The target is a DUF3577 domain-containing protein from Enterobacterales.

Target sequence: MTTHTERKYFDLHTRGLGYVNRLRTVTPKKGSPFMACTIAALRGTVSEPEYTYIDVRVYNAQAVSLLEGCQDALEKKQKVLIAFSIGDIYPECFTYQAGPKKDQCGCSIKGRLIKITTIKIDGHEVYREGAGESQPTDA

Starting minibinder: QLLFYDEDNAEYFEQLFNRLKAAFERGEPFDPDDFKDLVDMAVRYQGYEPEEITEEAFIAYLRQ

In silico complex, binder last:
Amino acid sequence: MTTHTERKYFDLHTRGLGYVNRLRTVTPKKGSPFMACTIAALRGTVSEPEYTYIDVRVYNAQAVSLLEGCQDALEKKQKVLIAFSIGDIYPECFTYQAGPKKDQCGCSIKGRLIKITTIKIDGHEVYREGAGESQPTDA
Amino acid sequence: QLLFYDEDNAEYFEQLFNRLKAAFERGEPFDPDDFKDLVDMAVRYQGYEPEEITEEAFIAYLRQ
Repeated sequence: MTTHTERKYFDLHTRGLGYVNRLRTVTPKKGSPFMACTIAALRGTVSEPEYTYIDVRVYNAQAVSLLEGCQDALEKKQKVLIAFSIGDIYPECFTYQAGPKKDQCGCSIKGRLIKITTIKIDGHEVYREGAGESQPTDA
Repeated sequence: QLLFYDEDNAEYFEQLFNRLKAAFERGEPFDPDDFKDLVDMAVRYQGYEPEEITEEAFIAYLRQ
């Protein structure tokens, strides 16, 4: 429930943990370049994890800055795990043009990465929102 | 032959493919992370099963 803030976007938010893949800058035919990546979002049980892949664009300046700080780790093939908030997820459907599933439907989940609250690189926490600003601990 | 309709992924895939092709042309082994990424993208966006995309199959493709 929104309290006293105006928002430009609706609150269709998806939160979770996921690995950052394919971080890059996209040069669109129209408009300014933007950052994009694929989040391998963890789902299922901890003992048998599965992934939901979400292709995101990143416009939020803090999220861009945080991911830029991970570029060296990603180039070194280190695992970058983020706690994310993704807005406006939707399916983008397409028809396979080749391969064994030609003429069948495929689907990519798309969204907008709006917030990163933690980052771990190879299991080591390197960022946490609010570090140095203690928050009340709840049970 | 490998078609990408997703604007956000097309440039990345082209660059990935060109790196692997250049390694093949130089007679060098594929970067294992680049090849894994190629397989992942082929599975996700081209409808392949992961078992269908082997280095031998990809090399055969590049020779044509």

Every structure here, and every verdict on whether a change helps, hurts or preserves binding, is computed rather than measured.

It seems that L3R, placed in the starting design, makes little difference to predicted binding. Neither leucine nor arginine at this binder loop position keeps a steady contact with the target, which probably explains the indifference. The starting design remains the running best.

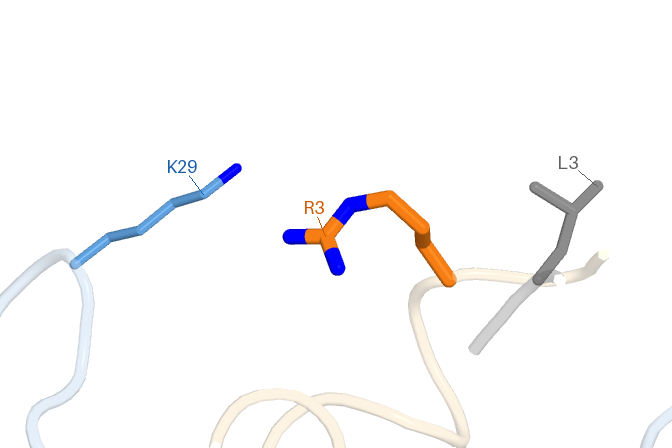
L3R near target K29, with the old binder laid onto the new pose; the old side chain is gray, the new one orange and the target's residues blue. In every panel, a dashed line is a polar contact in that particular model; the description keeps to bonds found in a majority of the models.

In simulations of the complex, the Y5Q+E49D mutant is predicted to bind about as favorably as the running best. Both substitutions shorten loop side chains. Glutamine gives up the tyrosine's packing against target Q97, while aspartate loses the glutamate's salt bridge to target K101 and only grazes target P100. Neither lost contact looks essential, but the pair is not kept.

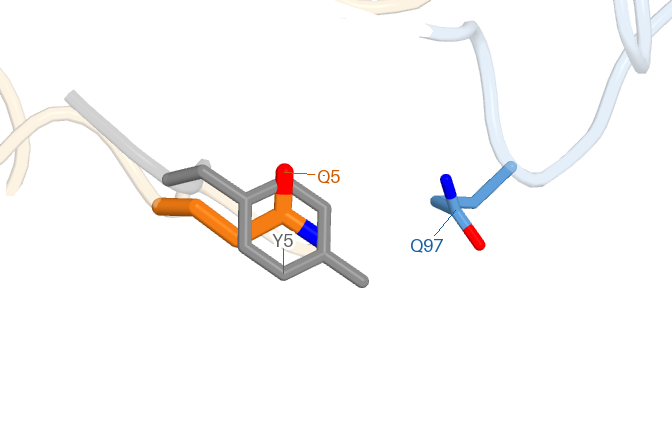
Y5Q beside target Q97.

As a result of N9E, predicted affinity drops sharply. The binder's loop asparagine hydrogen bonds to target R24 and D55, and the mutant cannot be placed on the target with confidence. An amide can both donate and accept hydrogen bonds, which suits a spot between opposite charges. Glutamate is longer, cannot donate, and would probably be repelled by that aspartate.

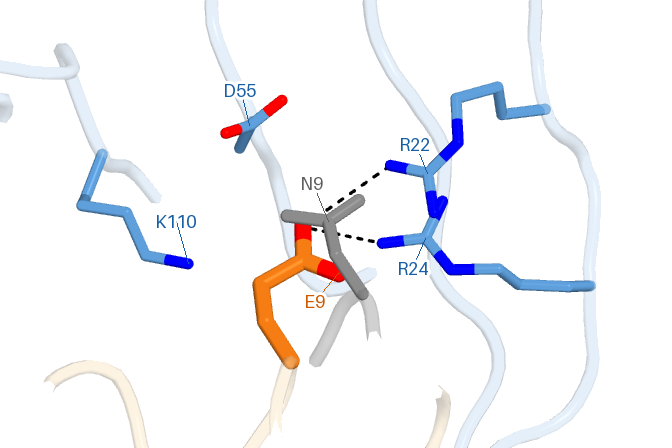
N9E among target R22, R24, D55 and K110.

For R44I+G47I+E52F, computed binding is much lower. Binder R44, in helix 2, rests against target Y53, while loop residues G47 and E52 only brush the target around P100. The mutant has no reliable pose. Lost packing or crowding by the new hydrophobic side chains could be responsible, and the substitutions cannot be judged separately here.

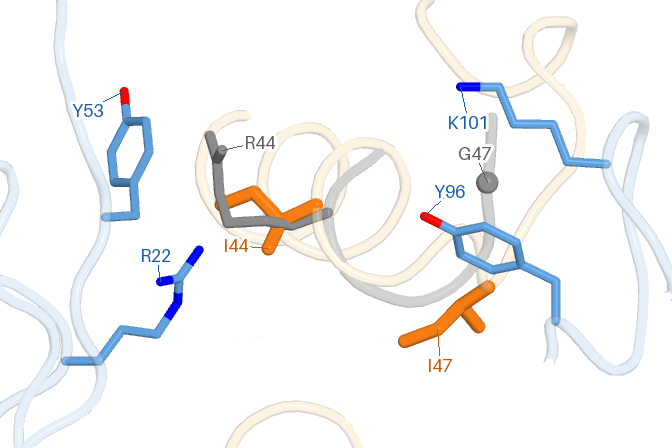
R44I and G47I, laid onto the earlier design's pose, with target R22, Y53, Y96 and K101.

When the Q46V mutant is assessed, it is predicted to bind more strongly than the running best. The glutamine at the end of helix 2 only skims target Y96, A98 and G99. With valine there, the binder's backbone hydrogen bonds to the backbone of target Q97 and A98, so the compact side chain may simply let the chains settle closer. Binder Y5 and Y48 also gain packing against target F94 and A98, respectively, while the salt bridge from binder E49 to target K101 disappears. Q46V is carried forward.

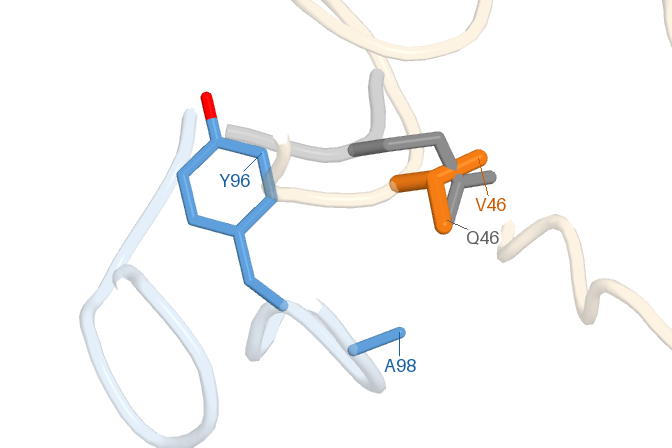
Q46V beside target Y96 and A98.

The modeled complex suggests that M41Q, versus the running best, loosens binding. This helix 2 methionine lies against target R22, which glutamine hardly reaches. Binder Y45 gains packing with target F94, but binder L3 loses it with target Q97. Arginine has a long hydrocarbon stem, and nonpolar methionine is plausibly a better partner for it than an amide.

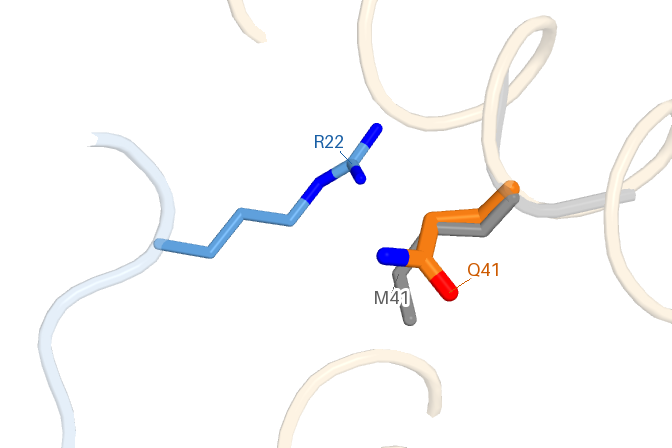
M41Q beside target R22.

D8K, placed in the running best, appears highly unfavorable to predicted binding. The binder's loop aspartate forms a salt bridge with target R57, sits against target F34 and hydrogen bonds through its backbone to target R24. With lysine, no dependable pose emerges, most likely because a positive charge now faces the arginine that the aspartate paired with.

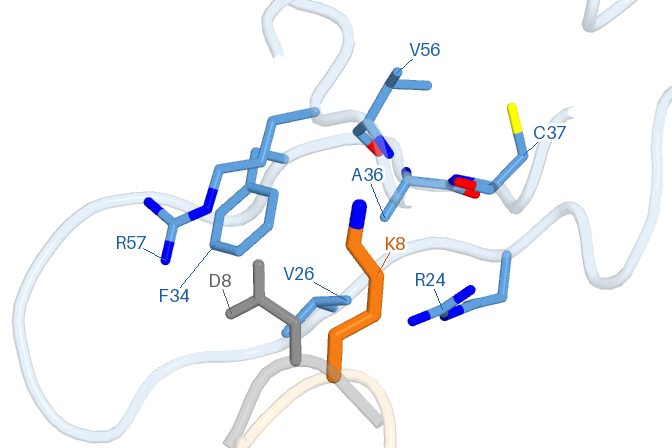
D8K, laid onto the earlier design's pose, with target residues including R24, F34 and R57.

In simulations, the F4I+E11Q mutant is predicted to bind more favorably than the running best. Binder loop position 4 has no lasting target contact before or after. In helix 1, Q11 keeps the glutamate's hydrogen bond to the backbone of target T27 and adds packing against target V26, while binder L3 comes away from target Q97. A neutral amide may sit more comfortably beside valine than a charge does, though neither substitution is tested alone. Both join the running best.

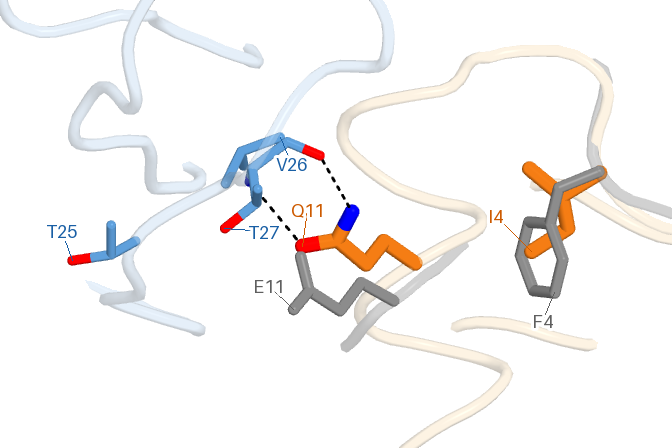
F4I+E11Q with target T25, V26 and T27.

As a result of Q1N+L3K+A57K, expected affinity increases. The direct contacts do not explain it: binder N1 just grazes target A98, and neither K3 in the same loop nor K57 in helix 3 engages the target steadily. Elsewhere, binder Y5 gains packing against target Q97, and target R57 gains a salt bridge from binder E7 and packing from binder D8. The benefit may therefore be indirect. All three substitutions are carried forward.

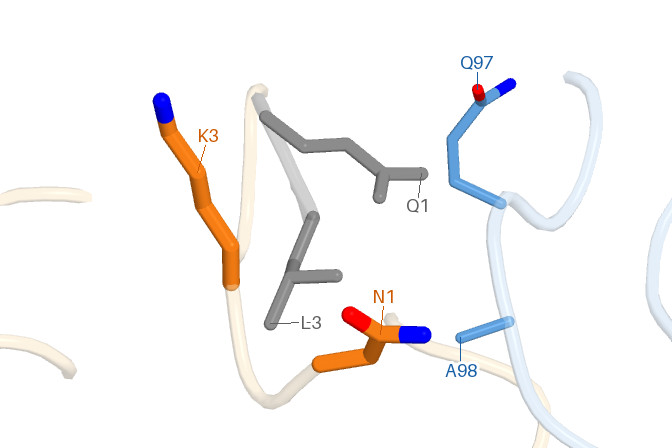
Q1N and L3K near target Q97 and A98.

For D37Q+Y45W+E49Y, modeled binding is far lower. In helix 2, binder D37 trades its salt bridge and packing with target R22 for a hydrogen bond to target N21. Binder Y45 trades its hydrogen bond to target D55 for tryptophan packing against target F94 and S108. The new loop tyrosine leans on target P100 and K101, which the glutamate only brushed. The whole binder shifts, and its D8 now forms a salt bridge with target R24. The added packing apparently cannot make up for the original polar pairings.

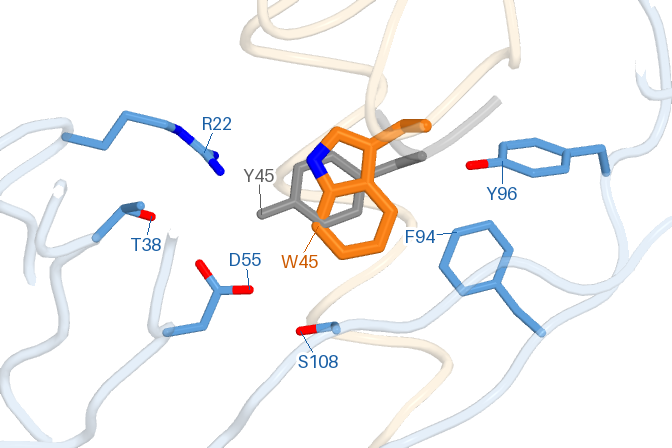
Y45W with target residues including D55, F94 and S108.

The G47Q+Y48I mutant is predicted to bind much less strongly than the running best. By now binder G47 makes a backbone-to-backbone hydrogen bond with target K101, and binder Y48 lies against target A98 and G99. The mutant finds no convincing placement. Glycine may permit a loop shape that glutamine resists, and branched isoleucine may be a poor stand-in for a flat ring.

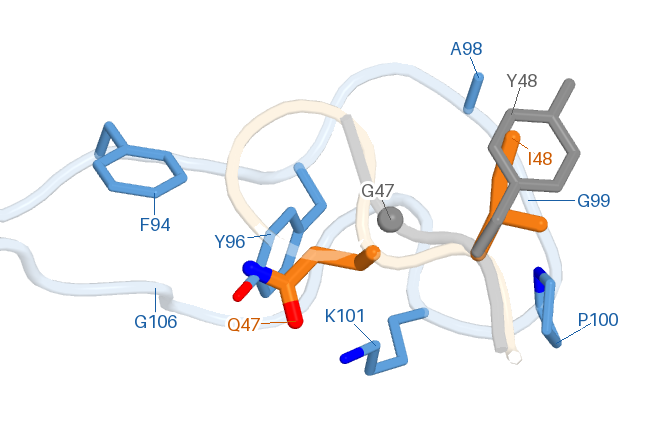
G47Q+Y48I, laid onto the earlier design's pose, with target residues including A98, G99, P100 and K101.

The modeled complex suggests that R44V greatly loosens binding. Binder R44 sits close to the like charge of target R22, which looks like a liability, but it also packs against target Y53 and hydrogen bonds through its backbone to target Y96. Valine leaves the pose uncertain. Its short reach and weaker helix preference probably cost more than removing the repulsion gains.

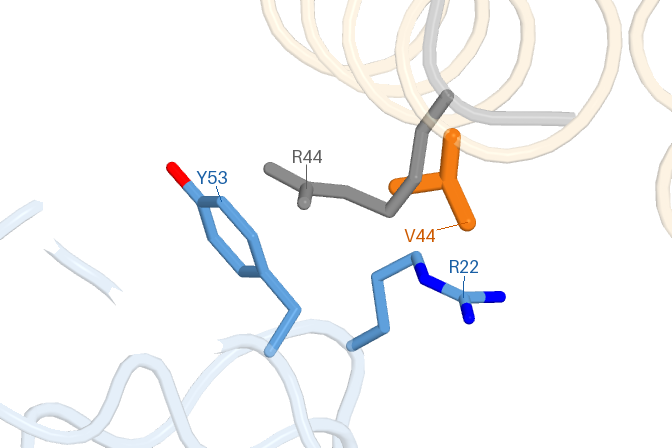
R44V with target R22 and Y53.

It seems that Y48E, placed in the running best, is unfavorable to computed binding. The tyrosine covers target A98 and G99, whereas glutamate makes only glancing contact with target G99 and P100. Binder V46 also loses its backbone hydrogen bonds to target Q97 and A98, and binder E7 loses its bond to the backbone of target K29. The ring may help hold the neighboring backbones together.

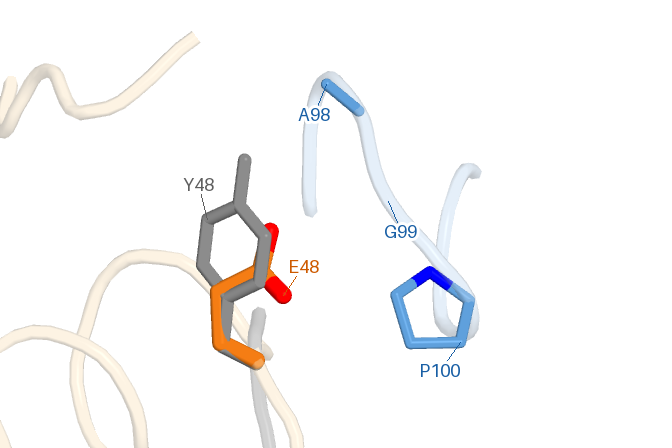
Y48E beside target A98, G99 and P100.

In simulations, the Y5H+N9D+G47Q mutant is predicted to bind far less favorably than the running best. The original loop residues supply packing against target Q97, hydrogen bonds to target R24 and D55, and a backbone bond to target K101, respectively. No trustworthy pose remains. An acid at binder position 9 is a reasonable suspect given N9E, but G47Q has also appeared in a poor mutant, so the blame stays unassigned.

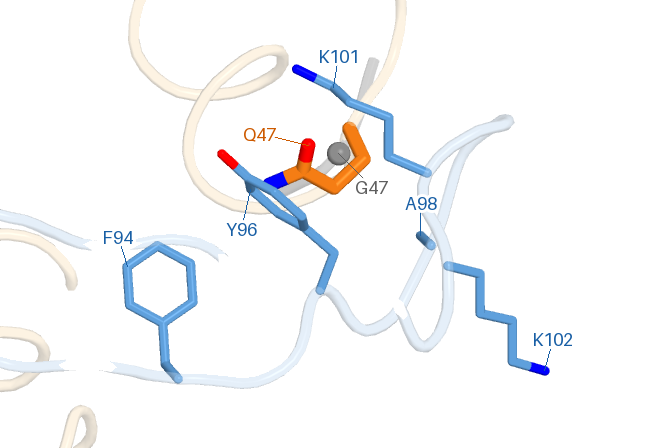
G47Q, laid onto the earlier design's pose, with target F94, Y96, A98, K101 and K102.

As a result of D37P, predicted affinity falls steeply. Binder D37 both packs against target R22 and forms a salt bridge with it, and the proline mutant cannot be positioned reliably. Proline removes the charge and also lacks the backbone NH that a helix relies on, so it may damage helix 2 as well as the contact.

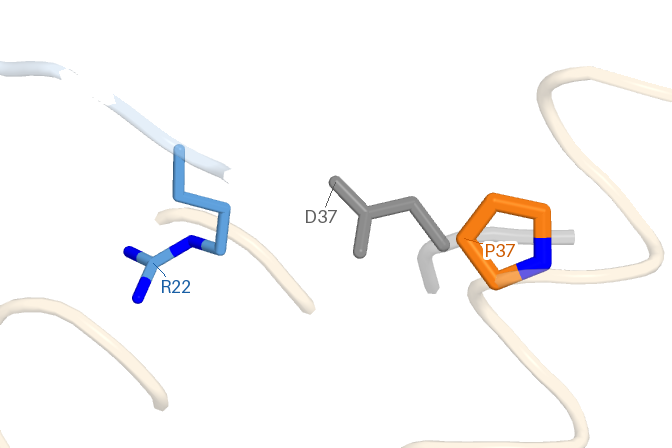
D37P beside target R22.

For D8S+R44Y+E49W, expected binding is much lower. Serine lacks the charge that pairs binder D8 with target R57, tyrosine replaces the arginine lying against target Y53, and tryptophan adds bulk where the binder only skims target P100 and K101. The pose is unresolved. Binder positions 8 and 44 have each been sensitive when changed alone, so either could contribute.

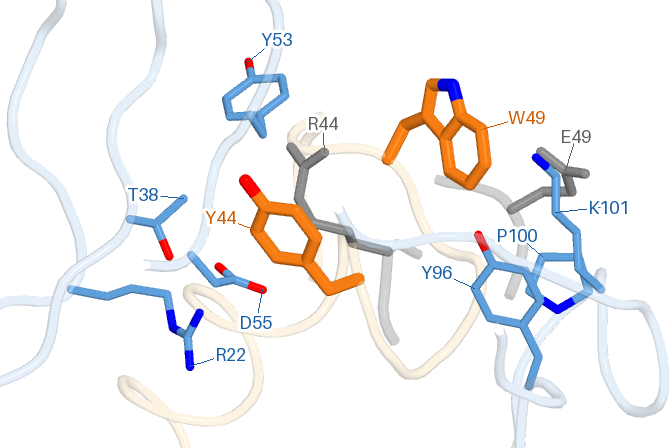
R44Y and E49W with target residues including R22, Y53, P100 and K101.

Assessed against the target, the D40G+Y45F mutant is predicted to bind far more weakly than the running best. Glycine removes a salt bridge to target R22 and may destabilize helix 2. Phenylalanine packs against target F94 but lacks the hydroxyl that bonded to target D55. Binder R44 picks up a salt bridge to that aspartate, yet binder N9 loses its hydrogen bond to it, and binder E7 lets go of target P28 and K29. Either substitution, or both, may unsettle the polar network.

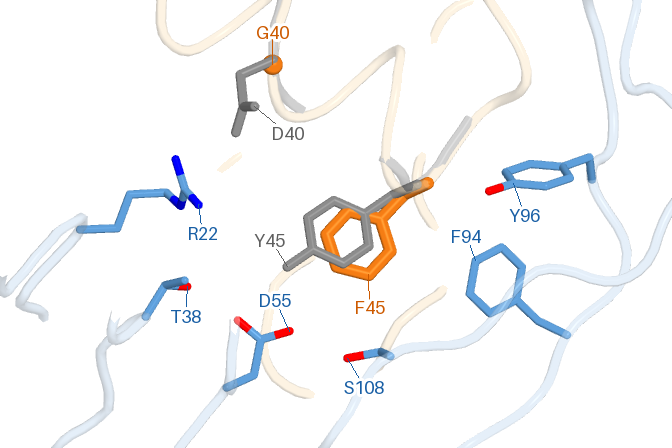
D40G+Y45F with target residues including R22, D55 and F94.

The best design overall is Q1N+L3K+F4I+E11Q+Q46V+A57K. It has a confidently modeled interface and is predicted to bind far better than the starting design.

Final sequence: NLKIYDEDNAQYFEQLFNRLKAAFERGEPFDPDDFKDLVDMAVRYVGYEPEEITEEKFIAYLRQ

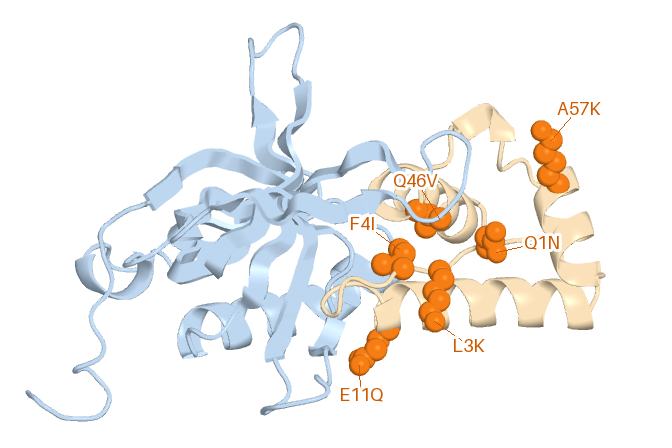
The whole final complex, with the target pale blue, the binder pale orange and the side chains that differ from the start as orange spheres.

Against this target, the predictions favor a binder that meets the arginines with acids: binder E7 and D8 for target R57, and binder D37 and D40 for target R22, with nonpolar M41 of the binder packed alongside. They favor neutral hydrogen bond donors facing target D55, namely binder N9 and probably Y45, although Y45, like D40, is only changed in combination. Binder position 44 does best with its long arginine against target Y53, despite the nearby like charge.

Along the target's Q97 to K101 loop, the predictions favor compact valine at binder position 46, aromatic tyrosine at 48 and probably glycine at 47, an arrangement that lets the backbones hydrogen bond. Neutral glutamine at binder position 11 may help near target V26 and T27, while the salt bridge from binder E49 appears dispensable. The predictions argue against a positive charge at binder position 8, an acid at 9 or 48, proline at 37, a short branched side chain at 44, and trading established polar contacts for extra aromatic packing.